Scientist: The target is the transcription antitermination protein NusB from Crenobacter cavernae.

Target sequence: MKTARRRAREFAVQGIYEWQLNPDRPASQIEKHLRENDYFAKADEALFRTILYGVLQDAEQLSQQLSQHYERAPSEVSPVERAILLMAALELNKQVETPYPVIINEAIEIAKTFGGTDGHKFVNGVLDKLAVVIRPDEVRQKPRRPQPEPAAAPDAEPDAE

Starting minibinder: MSGRTEEQMARARALLAFIDELMERLRAAGVSERELKRVSREATDLMWRLVRELDDEAERARR

A model of the two together, with the target as the first chain:
């Protein structure tokens, strides 16, 4: 069963994807569309809004952070992969109470759900590098194991602190 | 390469626009709020299956 925070991240990724398709569309209209899904009531609304509005406000800065770690041409990063990366970069920068392994594991699982077969490997590689830059002390103290994504962050744990 | 990505985004954009218009027409026809939300979820799920297939095609093209 999906957690309310997983649902929030998934809806935010959907919203960021829709924004890429129609960049002139206001974030409030994107949110209104997503709320038409009957499962939206099960999502953590505060987390959803933090991610969606934060990404759309800071997309250029977040993209610049991410692009330093791409091992592909930027034109080869799919809109789904870009949406997931922007969501995770936003959380790494602003959701300091969410542990970085949780953020990366969530991004990987969402990439498995919404992206192509191998997209989660690309997402993992980019975010491993980005986490070292954004959260050097946390990464040093709590290194991720080289594991399939479900083992990196135990599911259903509430946000620490 | 970039043309394929732009073409795939154009297809996704057209599908999203179609879903928006469908929802507007159903709402104008008096479809209940409960049914509108169910249709929106099902249509969105179908859109995301298409998006995943497009990403798989792009991955294969990069091989």
């Amino acid at each position: 069963m999906k957690t309310a925070r997983r649902r929030a991240r998934e809806f935010a990724v959907q919203g960021i994807y829709e924004w890429q398709l129609n960049p002139d569309r206001p974030a409030s209209q994107i949110e209104k569309h997503l709320r038409e899904n009957d499962y939206f009531a099960k999502a953590d609304e505060a987390l959803f809004r933090t991610i969606l509005y934060g990404v759309l406000q800071d997309a250029e800065q977040l993209s610049q952070q991410l692009s330093q770690h791409y091992e592909r041409a930027p034109s080869e990063v799919s809109p789904v992969e870009r949406a997931i990366l922007l969501m995770a970069a936003l959380e790494l920068n602003k959701q300091v109470e969410t542990p970085y392994p949780v953020i990366i594991n969530e991004a990987i699982e969402i990439a498995k759900t919404f992206g192509g077969t191998d997209g989660h490997k690309f997402v993992n590689g980019v975010l491993d590098k980005l986490a070292v830059v954004i959260r050097p002390d946390e990464v040093r103290q709590k290194p991720r194991r080289p594991q399939p994504e479900p083992a990196a962050a135990p599911d259903a744990e509430p946000d620490a602190e | 390469m970039s043309g394929r990505t732009e073409e795939q985004m154009a297809r996704a954009r057209a599908l999203l626009a179609f879903i928006d218009e469908l929802m507007e027409r159903l709402r104008a026809a008096g479809v209940s709020e409960r049914e509108l939300k169910r249709v929106s979820r099902e249509a969105t799920d179908l859109m995301w299956r298409l998006v995943r297939e497009l990403d798989d095609e792009a991955e294969r093209a990069r091989r």

All the structures and outcomes here are model predictions, not experimental results.

What is the net effect on binding when the starting design becomes the K37P+R62W mutant?

Colleague: A large predicted loss, so the start remains the running best. Binder K37 lies against target E36 and D38; proline keeps only D38, adding a backbone hydrogen bond. W62 still contacts target E76 and removes a positive charge near target R72. Those contacts hardly explain the loss, though proline may strain the binder's second helix.

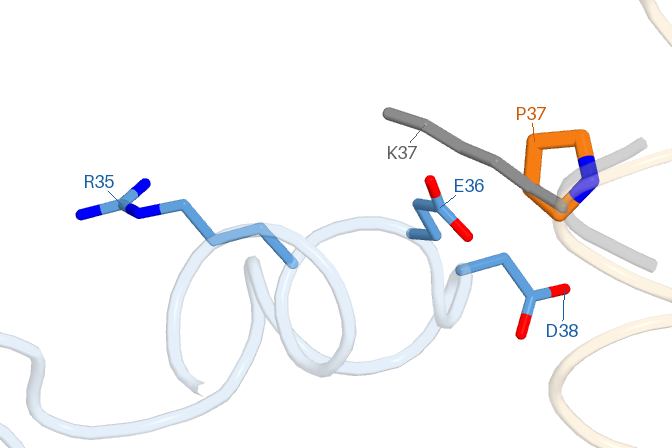
K37P beside target R35, E36 and D38, with the old side chain gray, the new one orange and target residues blue. In every panel, a dashed line is a polar contact in that particular model; the text counts only contacts that most of the models share.

Scientist: What's the likely effect of L16F+E59D?

Colleague: Likely a loss in binding, so both are dropped. F16, in the first helix, extends leucine's contact with target E18 to Y17 and L21. But where binder E59 hydrogen-bonds to the backbone of target T117, D118 and G119, the shorter aspartate reaches only D118. Binder R27 also loses its salt bridge to target E36. Either substitution could be responsible.

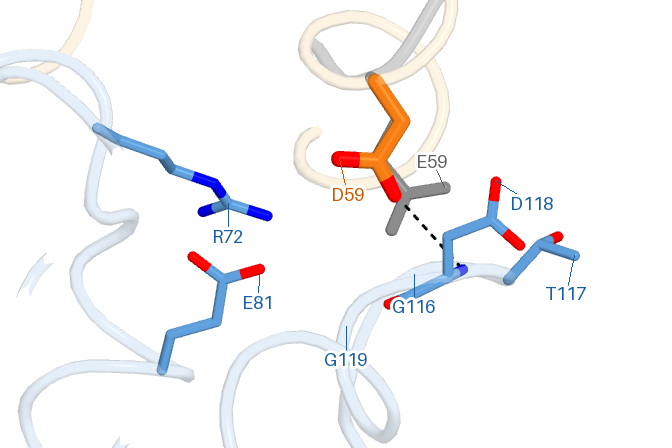
E59D with target G116, T117, D118 and G119.

Scientist: Should R13P+D20E go into the affinity-maturation round?

Colleague: Not as a pair; it is predicted to undermine binding severely, and the complex can't be placed reliably. In the running best, binder R13 hydrogen-bonds to the backbone of target L21, while D20 only grazes target R25 and H33. Proline cannot donate that bond and might distort the first helix, but that is an inference.

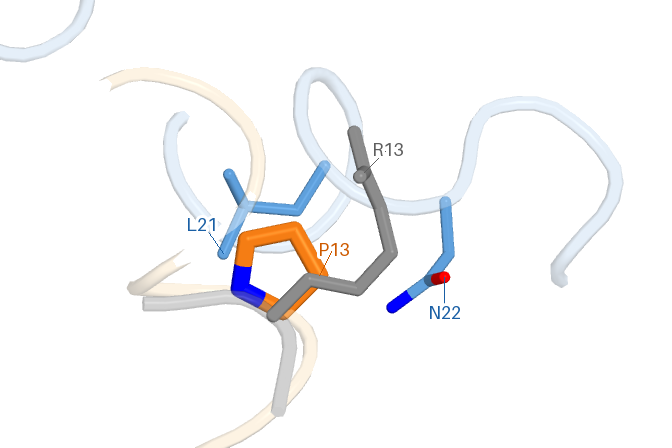
R13P near target L21 and N22, with the mutant laid onto the earlier design's pose.

Scientist: Does R52D+D55E weaken binding?

Colleague: Yes, greatly, in the prediction. Binder R52 hydrogen-bonds to the backbone of target T113 and rests against F114 and G115. Aspartate trades all that for one bond to the backbone of target G116. E55 retains the hydrogen bond to target S78 and remains near the like-charged E81. Losing arginine's reach is a plausible cause, though the pair doesn't isolate it.

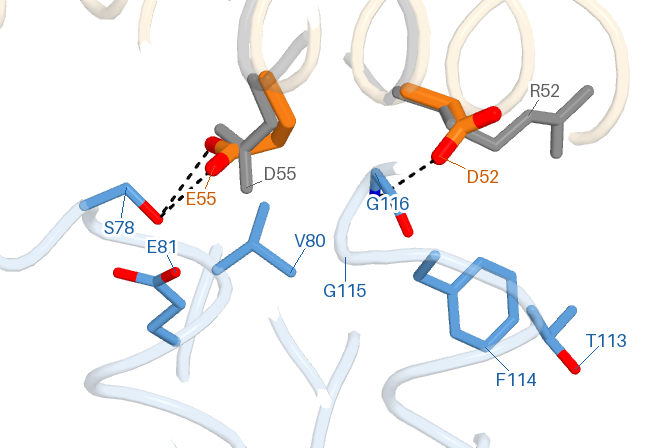
R52D and D55E with target S78, E81, T113, F114, G115 and G116.

Scientist: True or false: R41K+R62L makes the design a weaker binder.

Colleague: True, it is predicted to be weaker. K41 still touches target N37 and Y39 but lacks arginine's salt bridge to D38. L62 stays against target E76 without the hydrogen bond to its backbone. Each substitution gives up a polar contact, which may outweigh a new hydrogen bond from binder S40 to target E36.

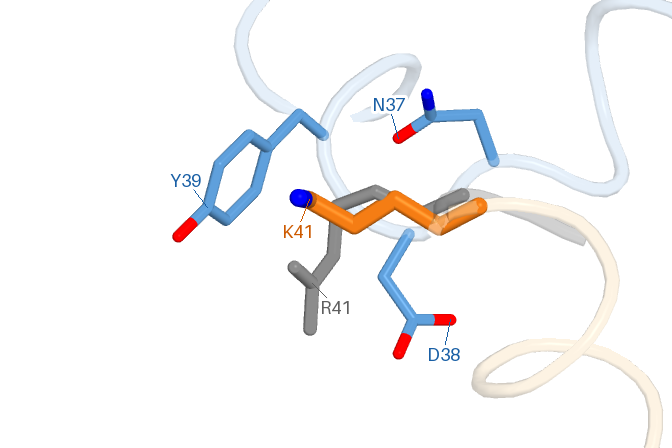
R41K with target N37, D38 and Y39.

Scientist: Is binding worse or better with M9F+R52I?

Colleague: Much worse, as modelled. F9 keeps methionine's contacts with target L21 and P79 and adds Y17 and Q20. I52 touches only target F114, having no side-chain donor for the T113 backbone. The salt bridge from binder R27 to target E36 goes too. Broader contact at one position evidently doesn't ensure a better design.

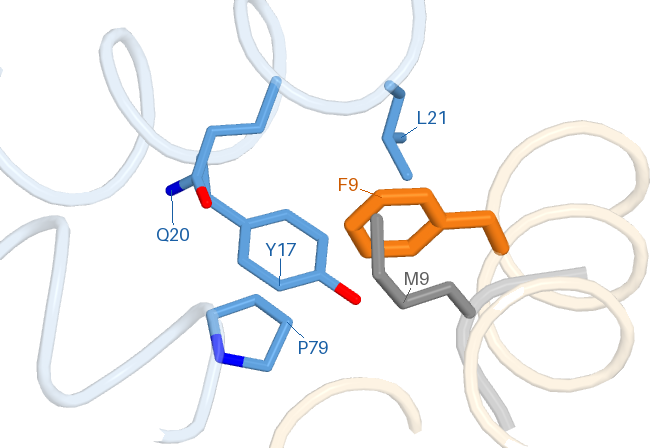
M9F with target Y17, Q20, L21 and P79.

Scientist: What is the net effect of altering the running best to D45S+R62E?

Colleague: A large net loss in predicted binding. Binder position 45 has no stable target contact with either residue. E62 gives up arginine's backbone hydrogen bond to target E76 and puts a negative charge near that glutamate. Repulsion may contribute, although an effect of S45 on the binder itself can't be excluded.

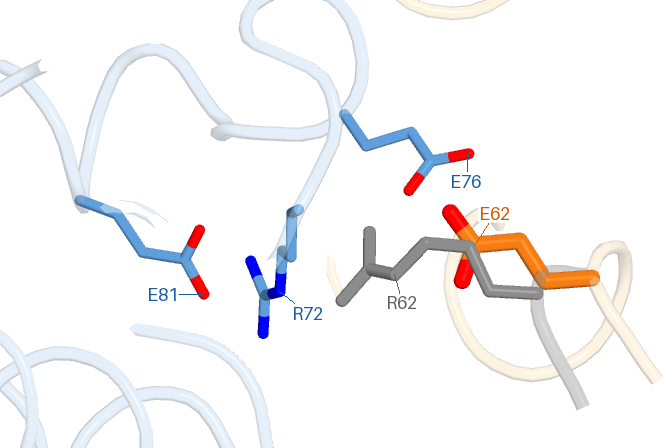
R62E with target R72, E76 and E81.

Scientist: What would you expect from S40T+R52S?

Colleague: Likely a loss in binding. T40 adds target N37 to serine's contact with E36. S52 hydrogen-bonds to the backbone of target F114, but loses the T113 bond and arginine's snug fit against F114 and G115. A small polar residue probably can't cover the same surface.

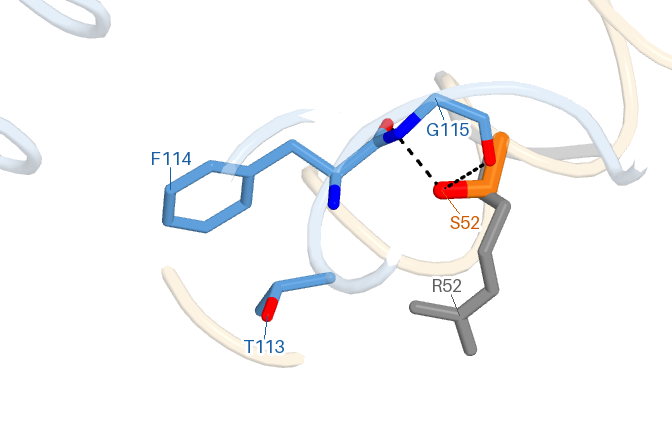
R52S with target T113, F114 and G115.

Scientist: Should R41Q+D55L go forward?

Colleague: No; the predicted damage to binding is large. Neutral Q41 loses the salt bridge to target D38 and only brushes N37 and Y39. L55 lies against target E81, G115 and G116 but cannot hydrogen-bond to S78. Removing the like charge near E81 apparently doesn't make up for these lost polar contacts.

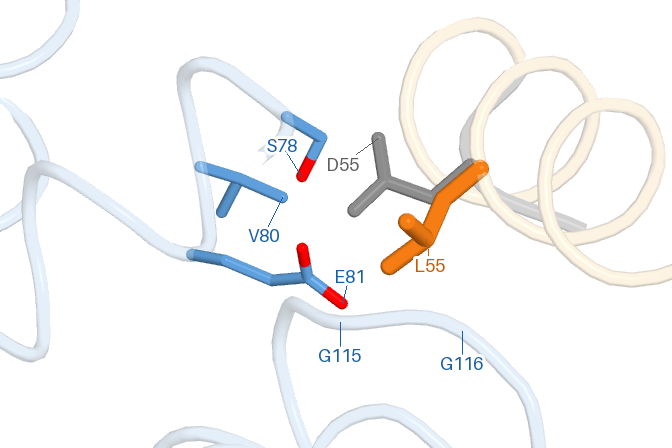
D55L with target S78, V80, E81, G115 and G116.

Scientist: Does W48A+V51I weaken binding?

Colleague: Yes, the prediction is far weaker, with no trustworthy binding arrangement. In the running best, binder W48 nestles against target Q14, Y17 and F114, and V51 also meets Y17. Alanine would presumably leave that aromatic patch uncovered, but isoleucine's share of the loss is unknown.

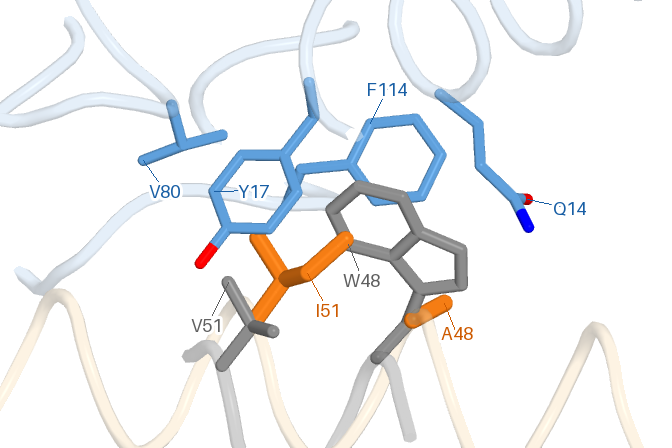
W48A and V51I with target Q14, Y17, V80 and F114.

Scientist: True or false: M23A+K37R makes it a weaker binder.

Colleague: True, according to the prediction. A23 loses methionine's faint contact with target E36. R37 preserves lysine's charge, yet only skims target E36 and D38, and binder S40 loses contact with E36 as well. This acidic stretch may need a close fit as well as a positive charge.

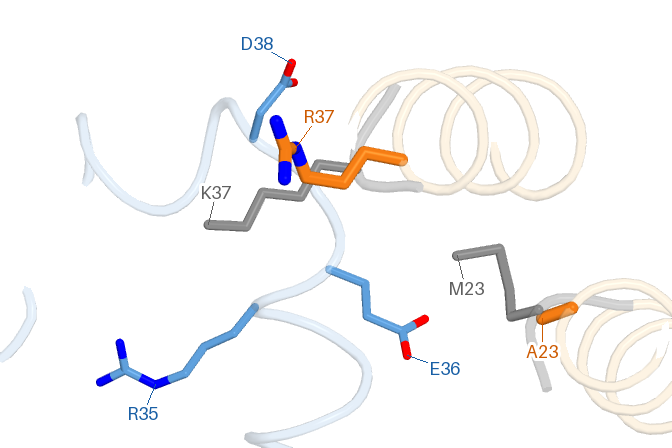
K37R and M23A with target R35, E36 and D38.

Scientist: Is binding worse or better with R52V+R62Y?

Colleague: Predicted to be far worse, and where the binder sits becomes uncertain. The mutant removes two arginines that hydrogen-bond to the target's backbone, at T113 and E76. That may matter, but there are no dependable new contacts to interpret.

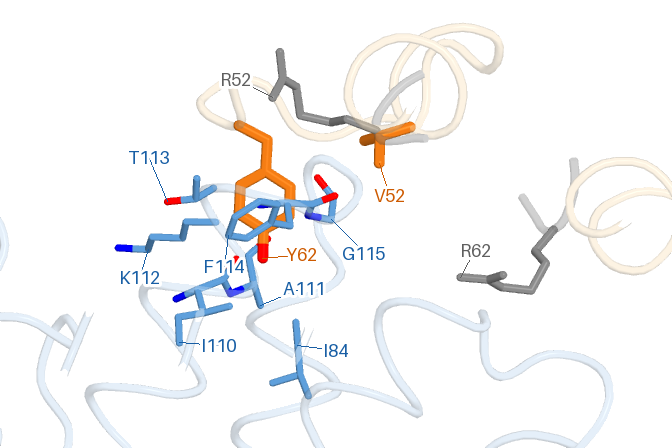
R62Y and R52V, laid onto the earlier design's pose, with target K112, T113, F114 and G115.

Scientist: What is the net effect on binding of R49Q+D56E?

Colleague: Essentially none is predicted, so the running best stands. Binder position 49 has no persistent target contact before or after. E56 still touches target G116 but loses aspartate's hydrogen bonds to T117. Binder D55 gains a bond to the backbone of target G116, which may compensate.

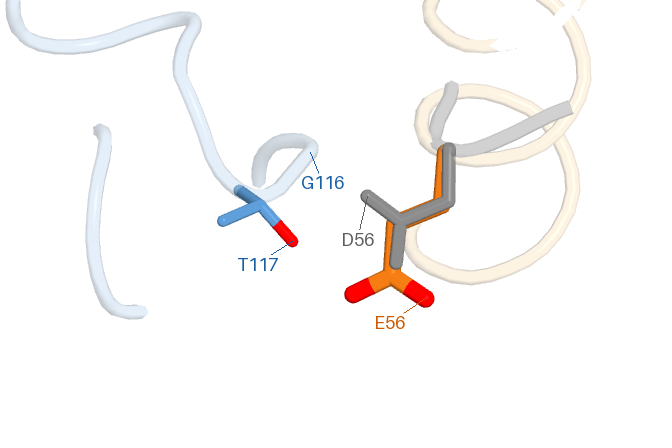
D56E with target G116 and T117.

Scientist: What's the likely effect of R27G+E59L?

Colleague: Likely no real change, and neither is kept. G27 loses the salt bridge to target E36. L59 loses the backbone bonds to target T117, D118 and G119, but also removes a negative charge near E81 and D118. Meanwhile, binder R62 forms a salt bridge with target E81, and binder R52 and D55 gain bonds to the target's backbone. The gains and losses may cancel.

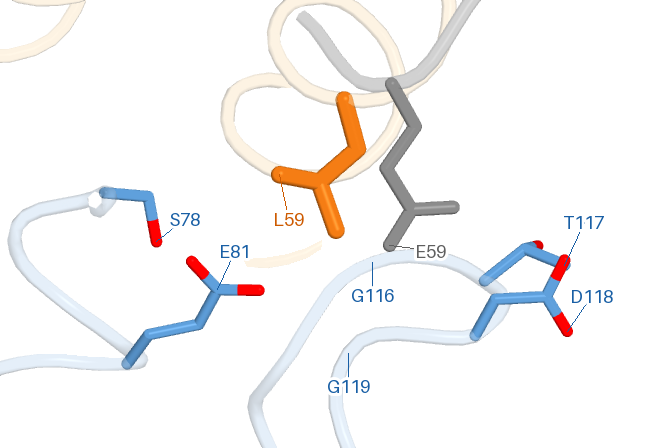
E59L with target E81, G116, T117, D118 and G119.

Scientist: Should D20E+W48F go into the affinity-maturation round?

Colleague: Yes; it is predicted to boost binding and becomes the running best. Glutamate, one carbon longer than aspartate, turns a glancing contact with target R25 into a salt bridge. F48 keeps tryptophan's contacts with target Q14, Y17 and F114, suggesting a smaller ring suffices. D20E also appeared in the unsuccessful R13P mutant, which casts suspicion on that proline, though neither substitution here earns the credit alone.

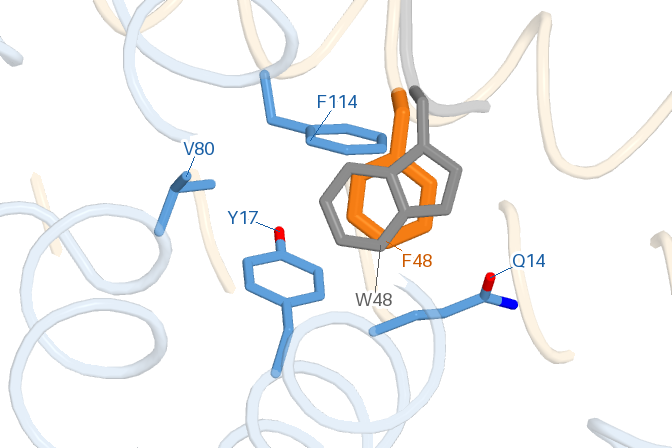
W48F with target Q14, Y17, V80 and F114.

Scientist: On that background, does D55S+R63G weaken binding?

Colleague: Yes, markedly, as modelled. S55 loses the hydrogen bond to target S78 and only grazes G116, while binder R52 loses contact with target G115. Position 63, at the binder's tip, has no regular target contact either way. That points toward position 55, where serine may be too short.

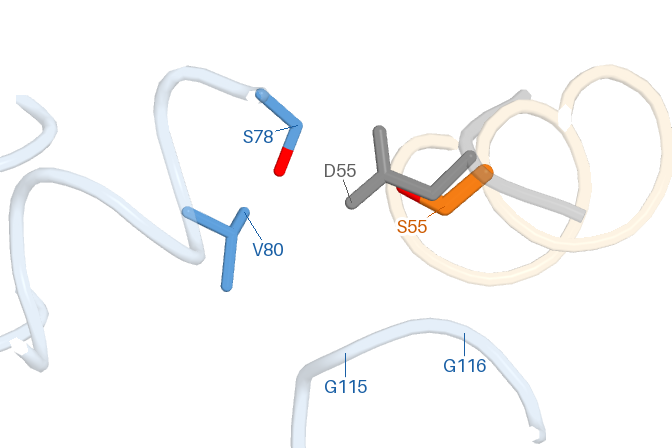
D55S with target S78, V80, G115 and G116.

Scientist: True or false: T5S+R52F makes the design a weaker binder.

Colleague: True, it is predicted to be much weaker, and no docking arrangement is convincing. In the running best, binder T5 hydrogen-bonds to the backbone of target S75 and touches P79. Serine drops its methyl group, while phenylalanine cannot supply R52's bond to target T113. Every replacement of R52 so far accompanies a loss, though always with a second substitution.

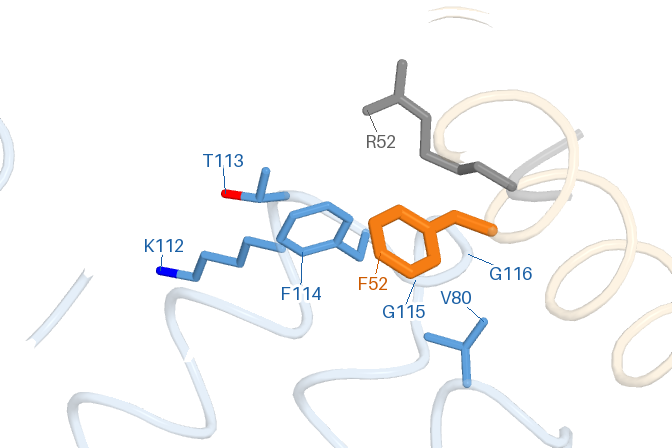
R52F near target T113, F114 and G115, with the mutant laid onto the earlier design's pose.

Scientist: Is binding worse or better with T5I+M23P?

Colleague: Better, in the prediction, so both join the running best. I5 gives up the hydrogen bond to target S75 and lies against E76 and P79. P23 contacts target E36, where methionine had no steady contact. Binder L16 gains target L21, and binder E20 gains target H33, although it now sits near the like-charged E18. Improved packing may explain the gain, with proline perhaps reshaping the first helix.

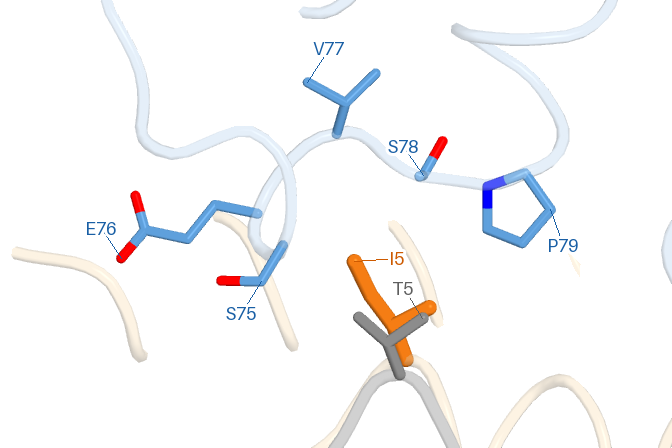
T5I with target S75, E76 and P79.

Scientist: Which design is best overall?

Colleague: T5I+D20E+M23P+W48F, with far better predicted binding than the start and a confidently modelled interface.

Its sequence is: MSGRIEEQMARARALLAFIEELPERLRAAGVSERELKRVSREATDLMFRLVRELDDEAERARR

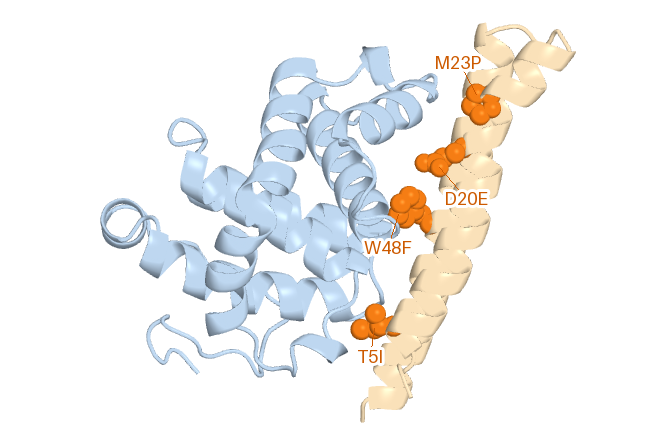
The final complex, with the target pale blue, the binder pale orange and side chains that differ from the start as orange spheres.

Scientist: What does this target want from a binder?

Colleague: The predictions favor an aromatic ring at binder position 48, against target Q14, Y17 and F114. Nonpolar residues at binder positions 5, 9, 12, 16 and 51 cover target Y17, L21 and P79, and P23 meets target E36.

Around these, they favor polar side chains with suitable reach: binder E20 for target R25, K37 and R41 for the target's E36–Y39 stretch, R52 for the target backbone around K112–G115, D55 for target S78, and R62 beside target E76. Binder positions 27, 49, 56 and 59 look more tolerant.

Since the substitutions all come in pairs, these assignments are inferences. Still, the predictions argue against replacing binder R41, R52, D55 or R62, putting proline at 13 or 37, or shrinking position 48 to alanine.